The target is the mRNA interferase YoeB from a Parcubacteria group bacterium, and the sequence used here may be a single domain of the protein. Its site is a largely helical surface with neighboring strand and loop residues, and the binder is a 125-residue nanobody (VHH). All structures and outcomes described here are computed, and none comes from an assay.

Target sequence: MRIFFTSRFERSFKGLVSQLQQLARMKIDLFRESPFHPTLHTHKLSNSELWAFSVDNKNRVIFRFQKDGEALLINIGDHSIYRKIA

Starting nanobody sequence: EVQLVESGGGLVQPGGSLRLSCAASGVTSSDNIMGWFRQAPGKGREFVATHDTTSDGGRTNYADSVKGRFTISRDNAGNSVYLQMNSLRAEDTAVYYCLFVGSSRSLSGRGSSYWGQGTQVTVSS

Residues are numbered sequentially along each chain, without an antibody numbering scheme. In the starting model, the binder's CDR3 lies along target Q22, R25, M26, D29, R32 and E33, with binder L107 reaching target F5, F9 and F13. CDR1 touches target L30, CDR2 meets target L23, M26, K27 and H37, and the framework covers target E33, S34, H37 and P38. Every substitution is made in the binder, on the running best, which is initially the starting design.

Trial 1 is S112A, which removes a CDR3 hydroxyl that hydrogen-bonds to target D29. Predicted binding after S112A is far worse than that of the running best, and the substitution is dropped. The variant has no reliable docked arrangement. Alanine cannot donate a hydrogen bond from its side chain, so the aspartate may be left without a partner that matters at this stage.

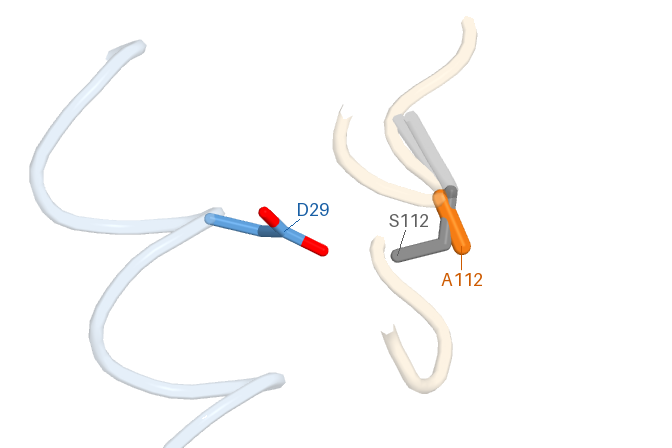
S112A laid onto the earlier design's pose near target D29, with the old side chain in gray, the new one in orange and target residues in blue. The close-ups each come from a single predicted structure, whose polar contacts are dashed; the text counts only contacts that most of the models share.

Trial 2 is S103G, at a CDR3 serine that rests against target Q22 and hydrogen-bonds to it. One would expect the S103G variant to bind more tightly than the running best, and it is carried forward. The glycine makes no persistent contact, but binder V101 and S112 now pack against target D29. Its backbone freedom may let the loop settle closer to the helix, outweighing the lost hydrogen bond.

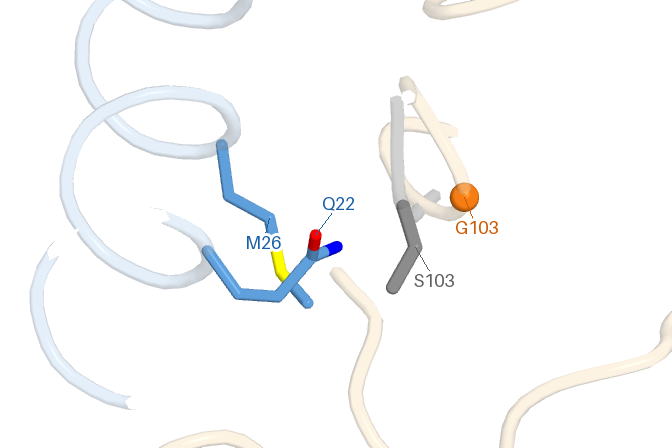
S103G, shown with target Q22 and M26.

Trial 3 combines T50S/G103T/S108Y/G109E. In CDR2, T50 hydrogen-bonds to and packs against target H37. In CDR3, G103 has no lasting contact, S108 grazes target R32, and G109 grazes target D29 and R32. Modeling suggests that the binder loses a great deal of affinity, and the set is discarded. No dependable pose emerges. Added bulk in CDR3 or a new carboxylate near target D29 could be responsible, but the effects cannot be separated.

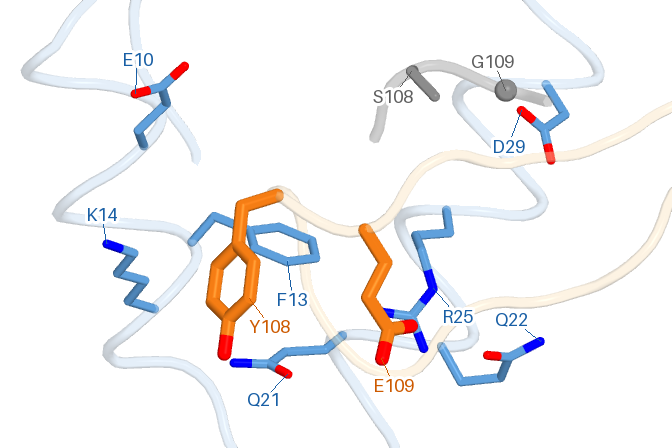
S108Y and G109E laid onto the earlier design's pose, with target residues including F13, R25 and D29.

Trial 4 is G102I, at a CDR3 glycine in marginal contact with target M26. Incorporating G102I is predicted to reduce affinity sharply, so glycine stays. The model no longer places the binder with confidence. Although isoleucine is a natural partner for methionine, there may be no room for it here, or the loop may need a conformation that a β-branched residue resists.

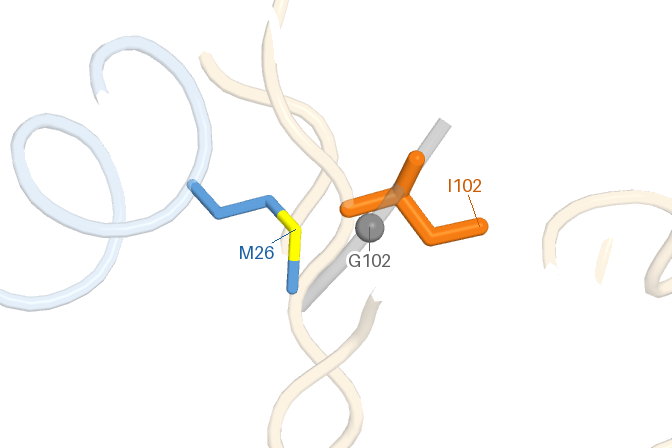
G102I, shown with target M26.

Trial 5 is L99I, at the base of CDR3, where leucine packs against target E33. Assessed computationally, the variant underperforms the running best and is not kept. I99 has no stable contact with the target, and framework W115 loses its hydrogen bond to target E33. Moving the branch closer to the backbone probably disturbs the packing that holds this glutamate in place.

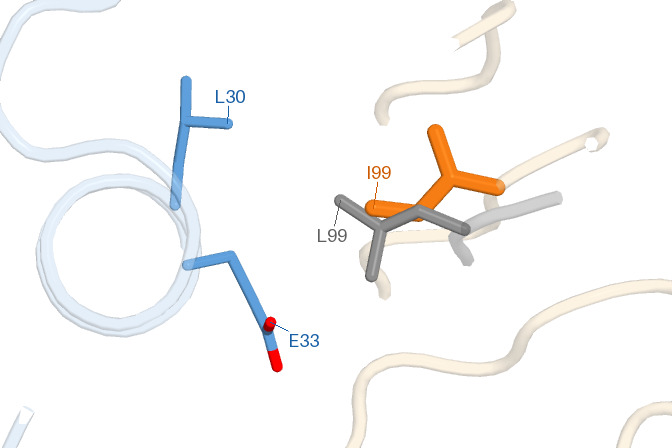
L99I, shown with target L30 and E33.

Trial 6 is G109P, at the CDR3 glycine that lightly brushes target D29 and R32. In the model, G109P seems to enhance affinity, and the variant becomes the running best. P109 forms a backbone-to-backbone hydrogen bond with target I3, in a strand, and another through its backbone to target R32, while binder S112 stops packing against target D29. Proline may hold the loop in a shape that offers its backbone to the strand edge.

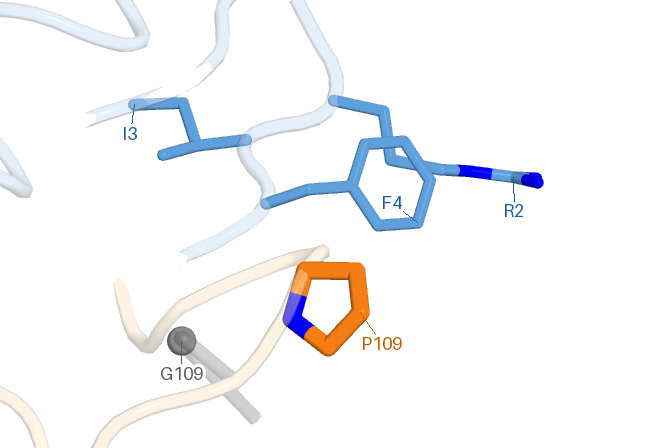
G109P with the old binder laid onto the new pose, beside target R2, I3 and F4.

Trial 7 is S113N, at a CDR3 serine that packs against and hydrogen-bonds to target E33. Computed binding after S113N is better than that of the running best, and the substitution is retained. Asparagine keeps a hydrogen bond to target E33, while also packing against target D29 and bonding to its backbone. Framework F37 gains packing on target E33. The longer amide side chain appears able to bridge adjacent turns of the helix.

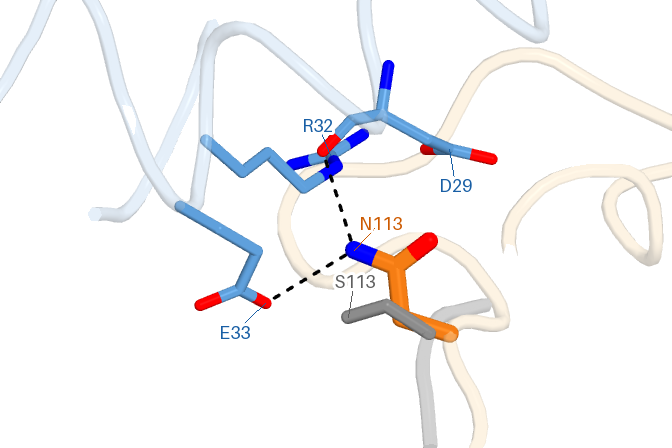
S113N, shown with target D29, R32 and E33.

Trial 8 combines S29N/L99P/S104A/G111D. In CDR1, S29 is at the fringe of target Q22. In CDR3, L99 packs against target E33, S104 now hydrogen-bonds to target D29, and G111 skims target D29 and R32. This variant would be expected to bind far more weakly than the running best, and it is set aside. It yields no trustworthy pose. Proline could distort the base of CDR3, and aspartate could repel target D29, but no single cause is isolated.

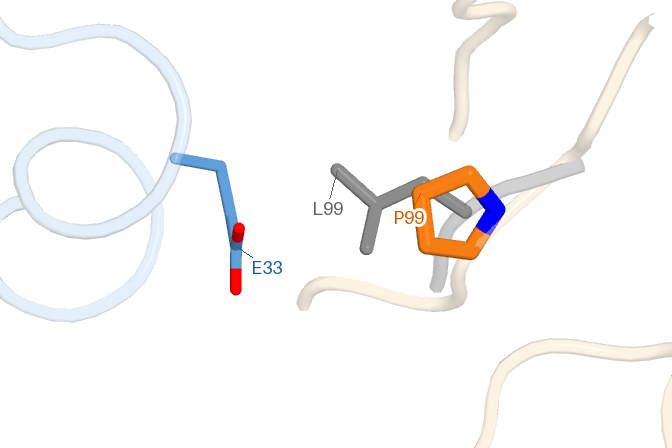
L99P laid onto the earlier design's pose, near target E33.

Trial 9 combines D31N/V101I/S104T/S106A. In CDR1, D31 only just reaches target M26. In CDR3, V101 packs against target M26 and D29, S104 hydrogen-bonds to target D29, and S106 grazes target R25. Modeling suggests that the binder gains affinity, and all four substitutions are carried forward. I101 extends its packing to target L30, whereas N31, T104 and A106 make only glancing contacts, and the bond from position 104 to target D29 is gone. Binder S29 and the backbone of G102 gain hydrogen bonds to target Q22, I33 packs against target M26, and L99 leaves target E33. Fuller coverage of the helix's hydrophobic face is a plausible explanation, though the gain belongs to the set as a whole.

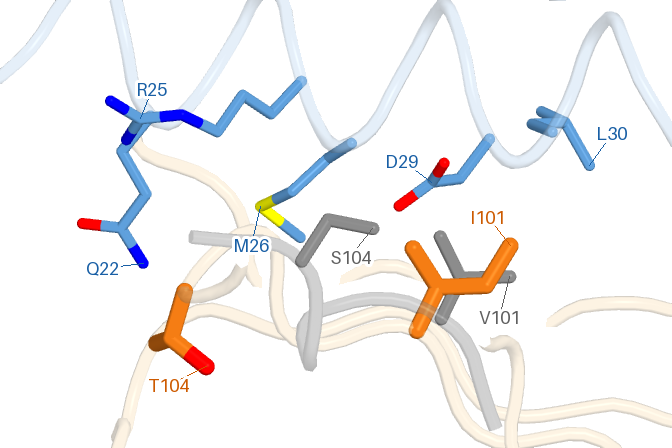
V101I and S104T, shown with target Q22, R25, M26, D29 and L30.

Trial 10 is S108P, at a CDR3 serine whose backbone now hydrogen-bonds to target R32. Incorporating S108P is expected to reduce affinity severely, and it is rejected. The bond to target R32 survives, but binder S29 loses its bond to target Q22, N61 leaves target P38, and L107 leaves target I28. Such scattered losses suggest that a second proline beside P109 alters the loop and shifts the whole binder.

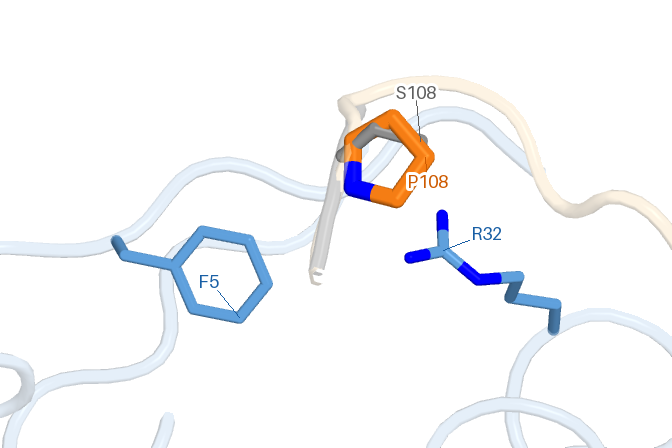
S108P, shown with target F5 and R32.

Trial 11 is S108N, at the same serine with its backbone bond to target R32. On computational assessment, the binder underperforms the running best, and serine is kept. The backbone bond again persists, yet binder L107 loses its packing on target R25 and I28, and S29 loses its bond to target Q22. Together with the proline result, this suggests that a small, undemanding residue at 108 helps seat the neighboring leucine.

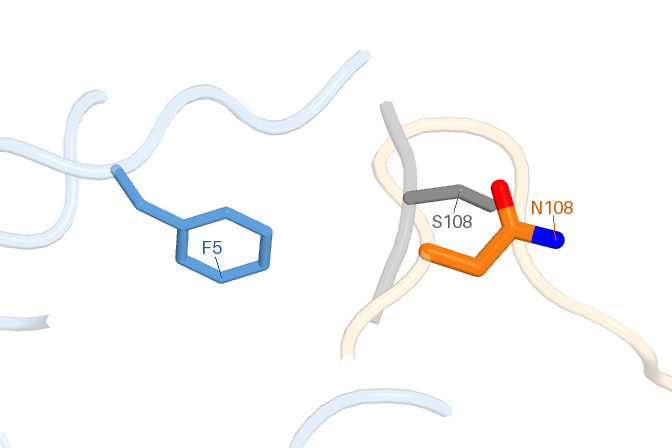
S108N, shown with target F5.

Trial 12 is N113H, replacing the asparagine that packs against target D29 and hydrogen-bonds to its backbone and to target E33. N113H seems to leave predicted affinity intact, and the running best is unchanged. Histidine packs against both acidic residues and keeps the bond to target E33, though not the one to the D29 backbone. Binder L107 leaves target I28, and R110 loses a backbone bond to target R32. The ring's broader packing may offset these losses, and either side chain is long enough to span this stretch of helix.

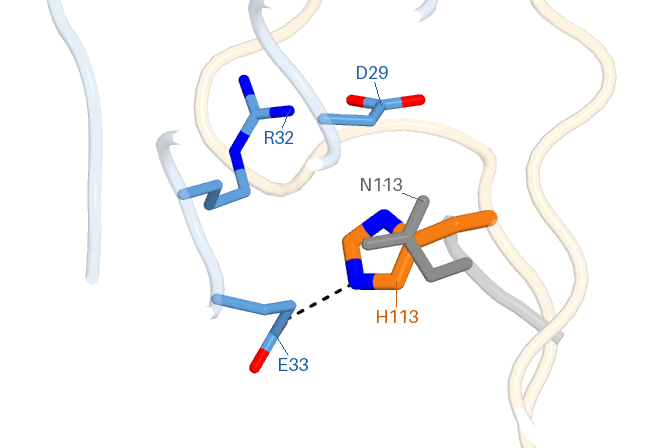
N113H, shown with target D29, R32 and E33.

Trial 13 is G111Y, at a CDR3 glycine that makes slight contact with target R32. Modeled binding after G111Y is much worse than that of the running best, and the substitution is abandoned. No confident placement is found. Tyrosine probably crowds the helix or prevents a turn that glycine allows, a reading also compatible with the earlier set containing G111D.

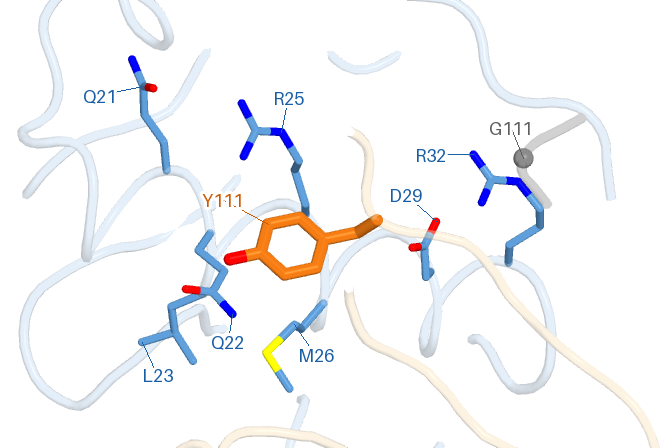
G111Y laid onto the earlier design's pose, with target residues including R25, M26, D29 and R32.

Trial 14 is P109T, at the proline that pairs its backbone with target I3 and now packs against target F4. One would expect the P109T variant to bind about as tightly as the running best, and proline is retained. Threonine preserves both interactions, packs against target R2 and bonds through its backbone to target R32, while binder R110 loses its own bond to that arginine. The ring is evidently dispensable, perhaps because β-branched threonine also favors an extended backbone suited to strand pairing.

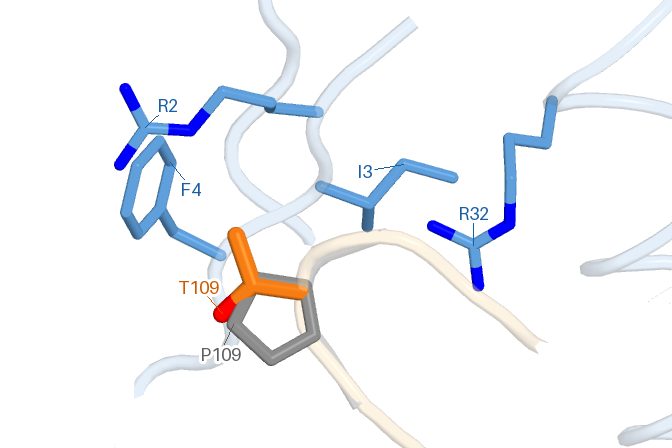
P109T, shown with target R2, I3, F4 and R32.

Trial 15 combines N31L/I33R/T50N/S55L. In CDR1, N31 brushes target Q22 and M26, and I33 packs against target M26. In CDR2, T50 hydrogen-bonds to target H37, and S55 is at the edge of target L23. Modeling points to a large loss of affinity, and none of the substitutions is kept. The complex cannot be modeled with confidence. Arginine would bring bulk and charge to a hydrophobic patch near target K27, and asparagine might miss target H37, but their individual contributions are unknown.

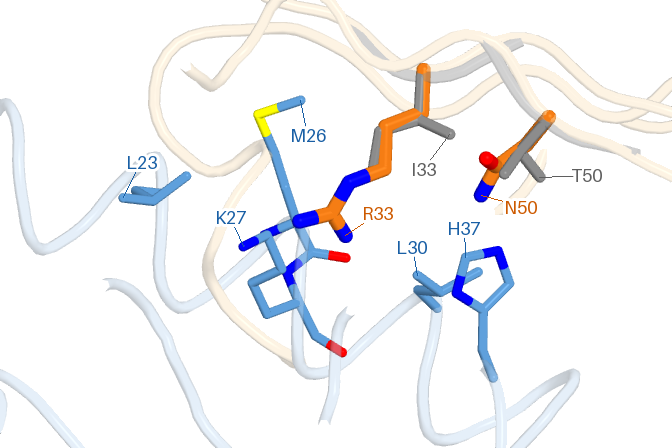
I33R and T50N laid onto the earlier design's pose, with target L23, M26, K27, L30 and H37.

Trial 16 is L107V, shortening the CDR3 leucine that packs among target F5, F13, R25 and I28. Incorporating L107V is predicted to reduce affinity, so leucine remains. Valine makes only faint contact with target F13, K14 and Q21, and binder P109 instead packs against target F5, F9 and F13. Binder S29 and G102 lose their bonds to target Q22, and S108 loses its bond to target R32. Valine is probably too short to anchor the loop, which rearranges at the expense of these hydrogen bonds.

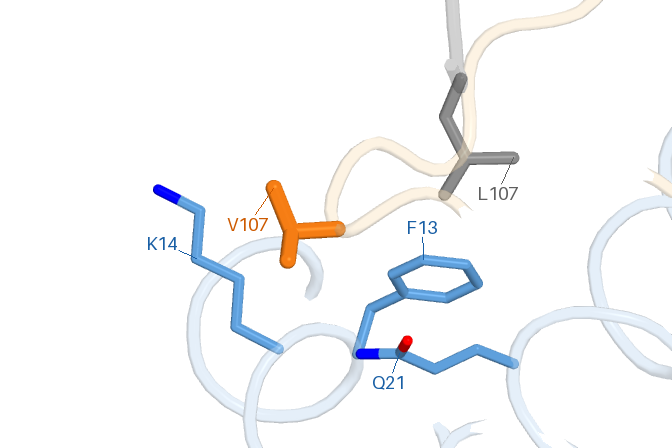
L107V with the old binder laid onto the new pose, near target F13, K14 and Q21.

Trial 17 is G103Y, at the CDR3 glycine now lying lightly against target Q22, R25 and M26. Assessed in the model, the binder falls short of the running best, and tyrosine is not adopted. Y103 packs against target Q22, but binder S29 and G102 lose their hydrogen bonds to that glutamine, and I33 leaves target M26. As with serine here, a direct side-chain contact appears to be worth less than the close approach that glycine permits.

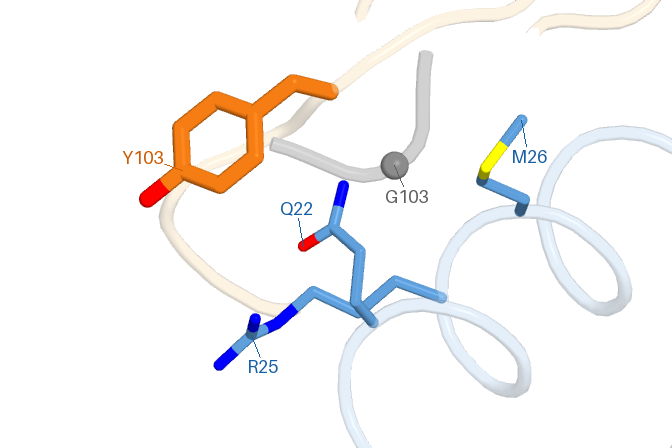
G103Y, shown with target Q22, R25 and M26.

Trial 18 is R105V, at a CDR3 arginine with only a glancing contact to target R25. R105V seems to leave computed affinity intact, and the running best stands. Valine is equally peripheral, and no other contacts change. The side chain probably faces solvent, which would explain why removing a positive charge near a target arginine brings no benefit.

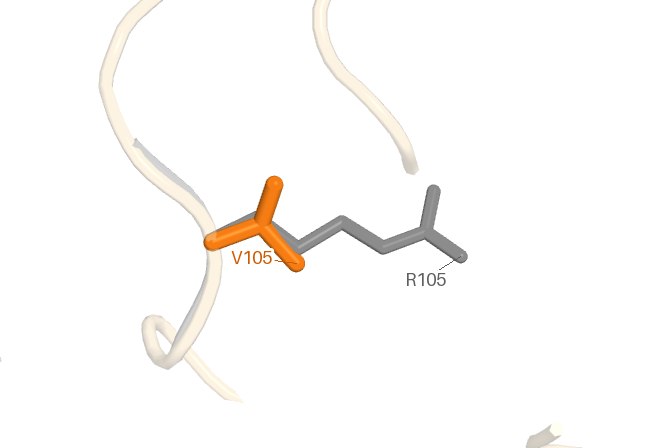
R105V, with no target residue close enough to be drawn.

Trial 19 is P109E, again at the proline that pairs with the backbone of target I3 and packs against target F4. Predicted binding after P109E is worse than that of the running best, and the substitution is dropped. Glutamate makes a backbone bond to target R32 but loses both strand contacts. Binder L107 also leaves target R25 and I28, and S29 loses its bond to target Q22. Like glycine, glutamate may restrain the backbone too little to hold it against the strand as proline and threonine do.

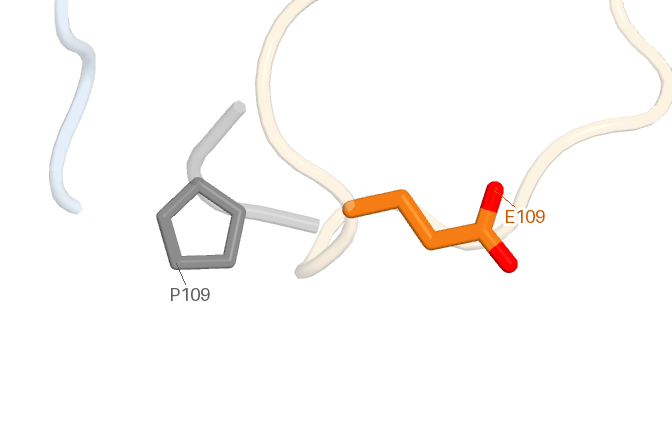
P109E with the old binder laid onto the new pose, where no target residue is close enough to be drawn.

The overall best is the design from trial 9, which carries D31N/V101I/S103G/S104T/S106A/G109P/S113N relative to the start. It is predicted to bind far better than the starting design, and its interface is modeled with confidence.

Final nanobody sequence: EVQLVESGGGLVQPGGSLRLSCAASGVTSSNNIMGWFRQAPGKGREFVATHDTTSDGGRTNYADSVKGRFTISRDNAGNSVYLQMNSLRAEDTAVYYCLFIGGTRALSPRGSNYWGQGTQVTVSS

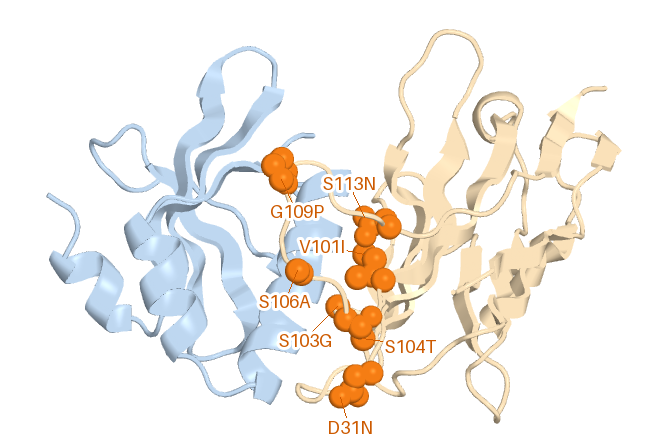
The whole final complex, with the target in pale blue, the binder in pale orange and the side chains that differ from the start as orange spheres.

For this target, the predictions favor a CDR3 that lies close to the helix and reaches the adjoining strand. Binder position 107 calls for a hydrophobic side chain of leucine's reach among target F5, F13, R25 and I28. Position 109 favors proline or threonine, pairing with the backbone of target I3 and packing against F4, while the backbone around binder 108 to 110 engages target R32. Position 113 suits asparagine or histidine, spanning target D29 and E33. Binder I33, T54 and I101 cover the hydrophobic patch of target L23, M26 and L30, and binder S29 and G102 hydrogen-bond to target Q22. Binder T50 and framework F37, F47, N61 and W115 complete the interface at target E33, S34, H37 and P38, although they were not varied individually.

The predictions also favor keeping glycine at binder positions 102, 103 and 111, serine at 108 and, on the evidence of early trials, serine at 112 and leucine at 99. Position 105 accepts either arginine or valine. They disfavor bulky residues at those glycines, proline or asparagine at 108, a shorter residue at 107 and glutamate at 109. A side chain that adds a local contact is unlikely to help if it displaces the rest of the loop.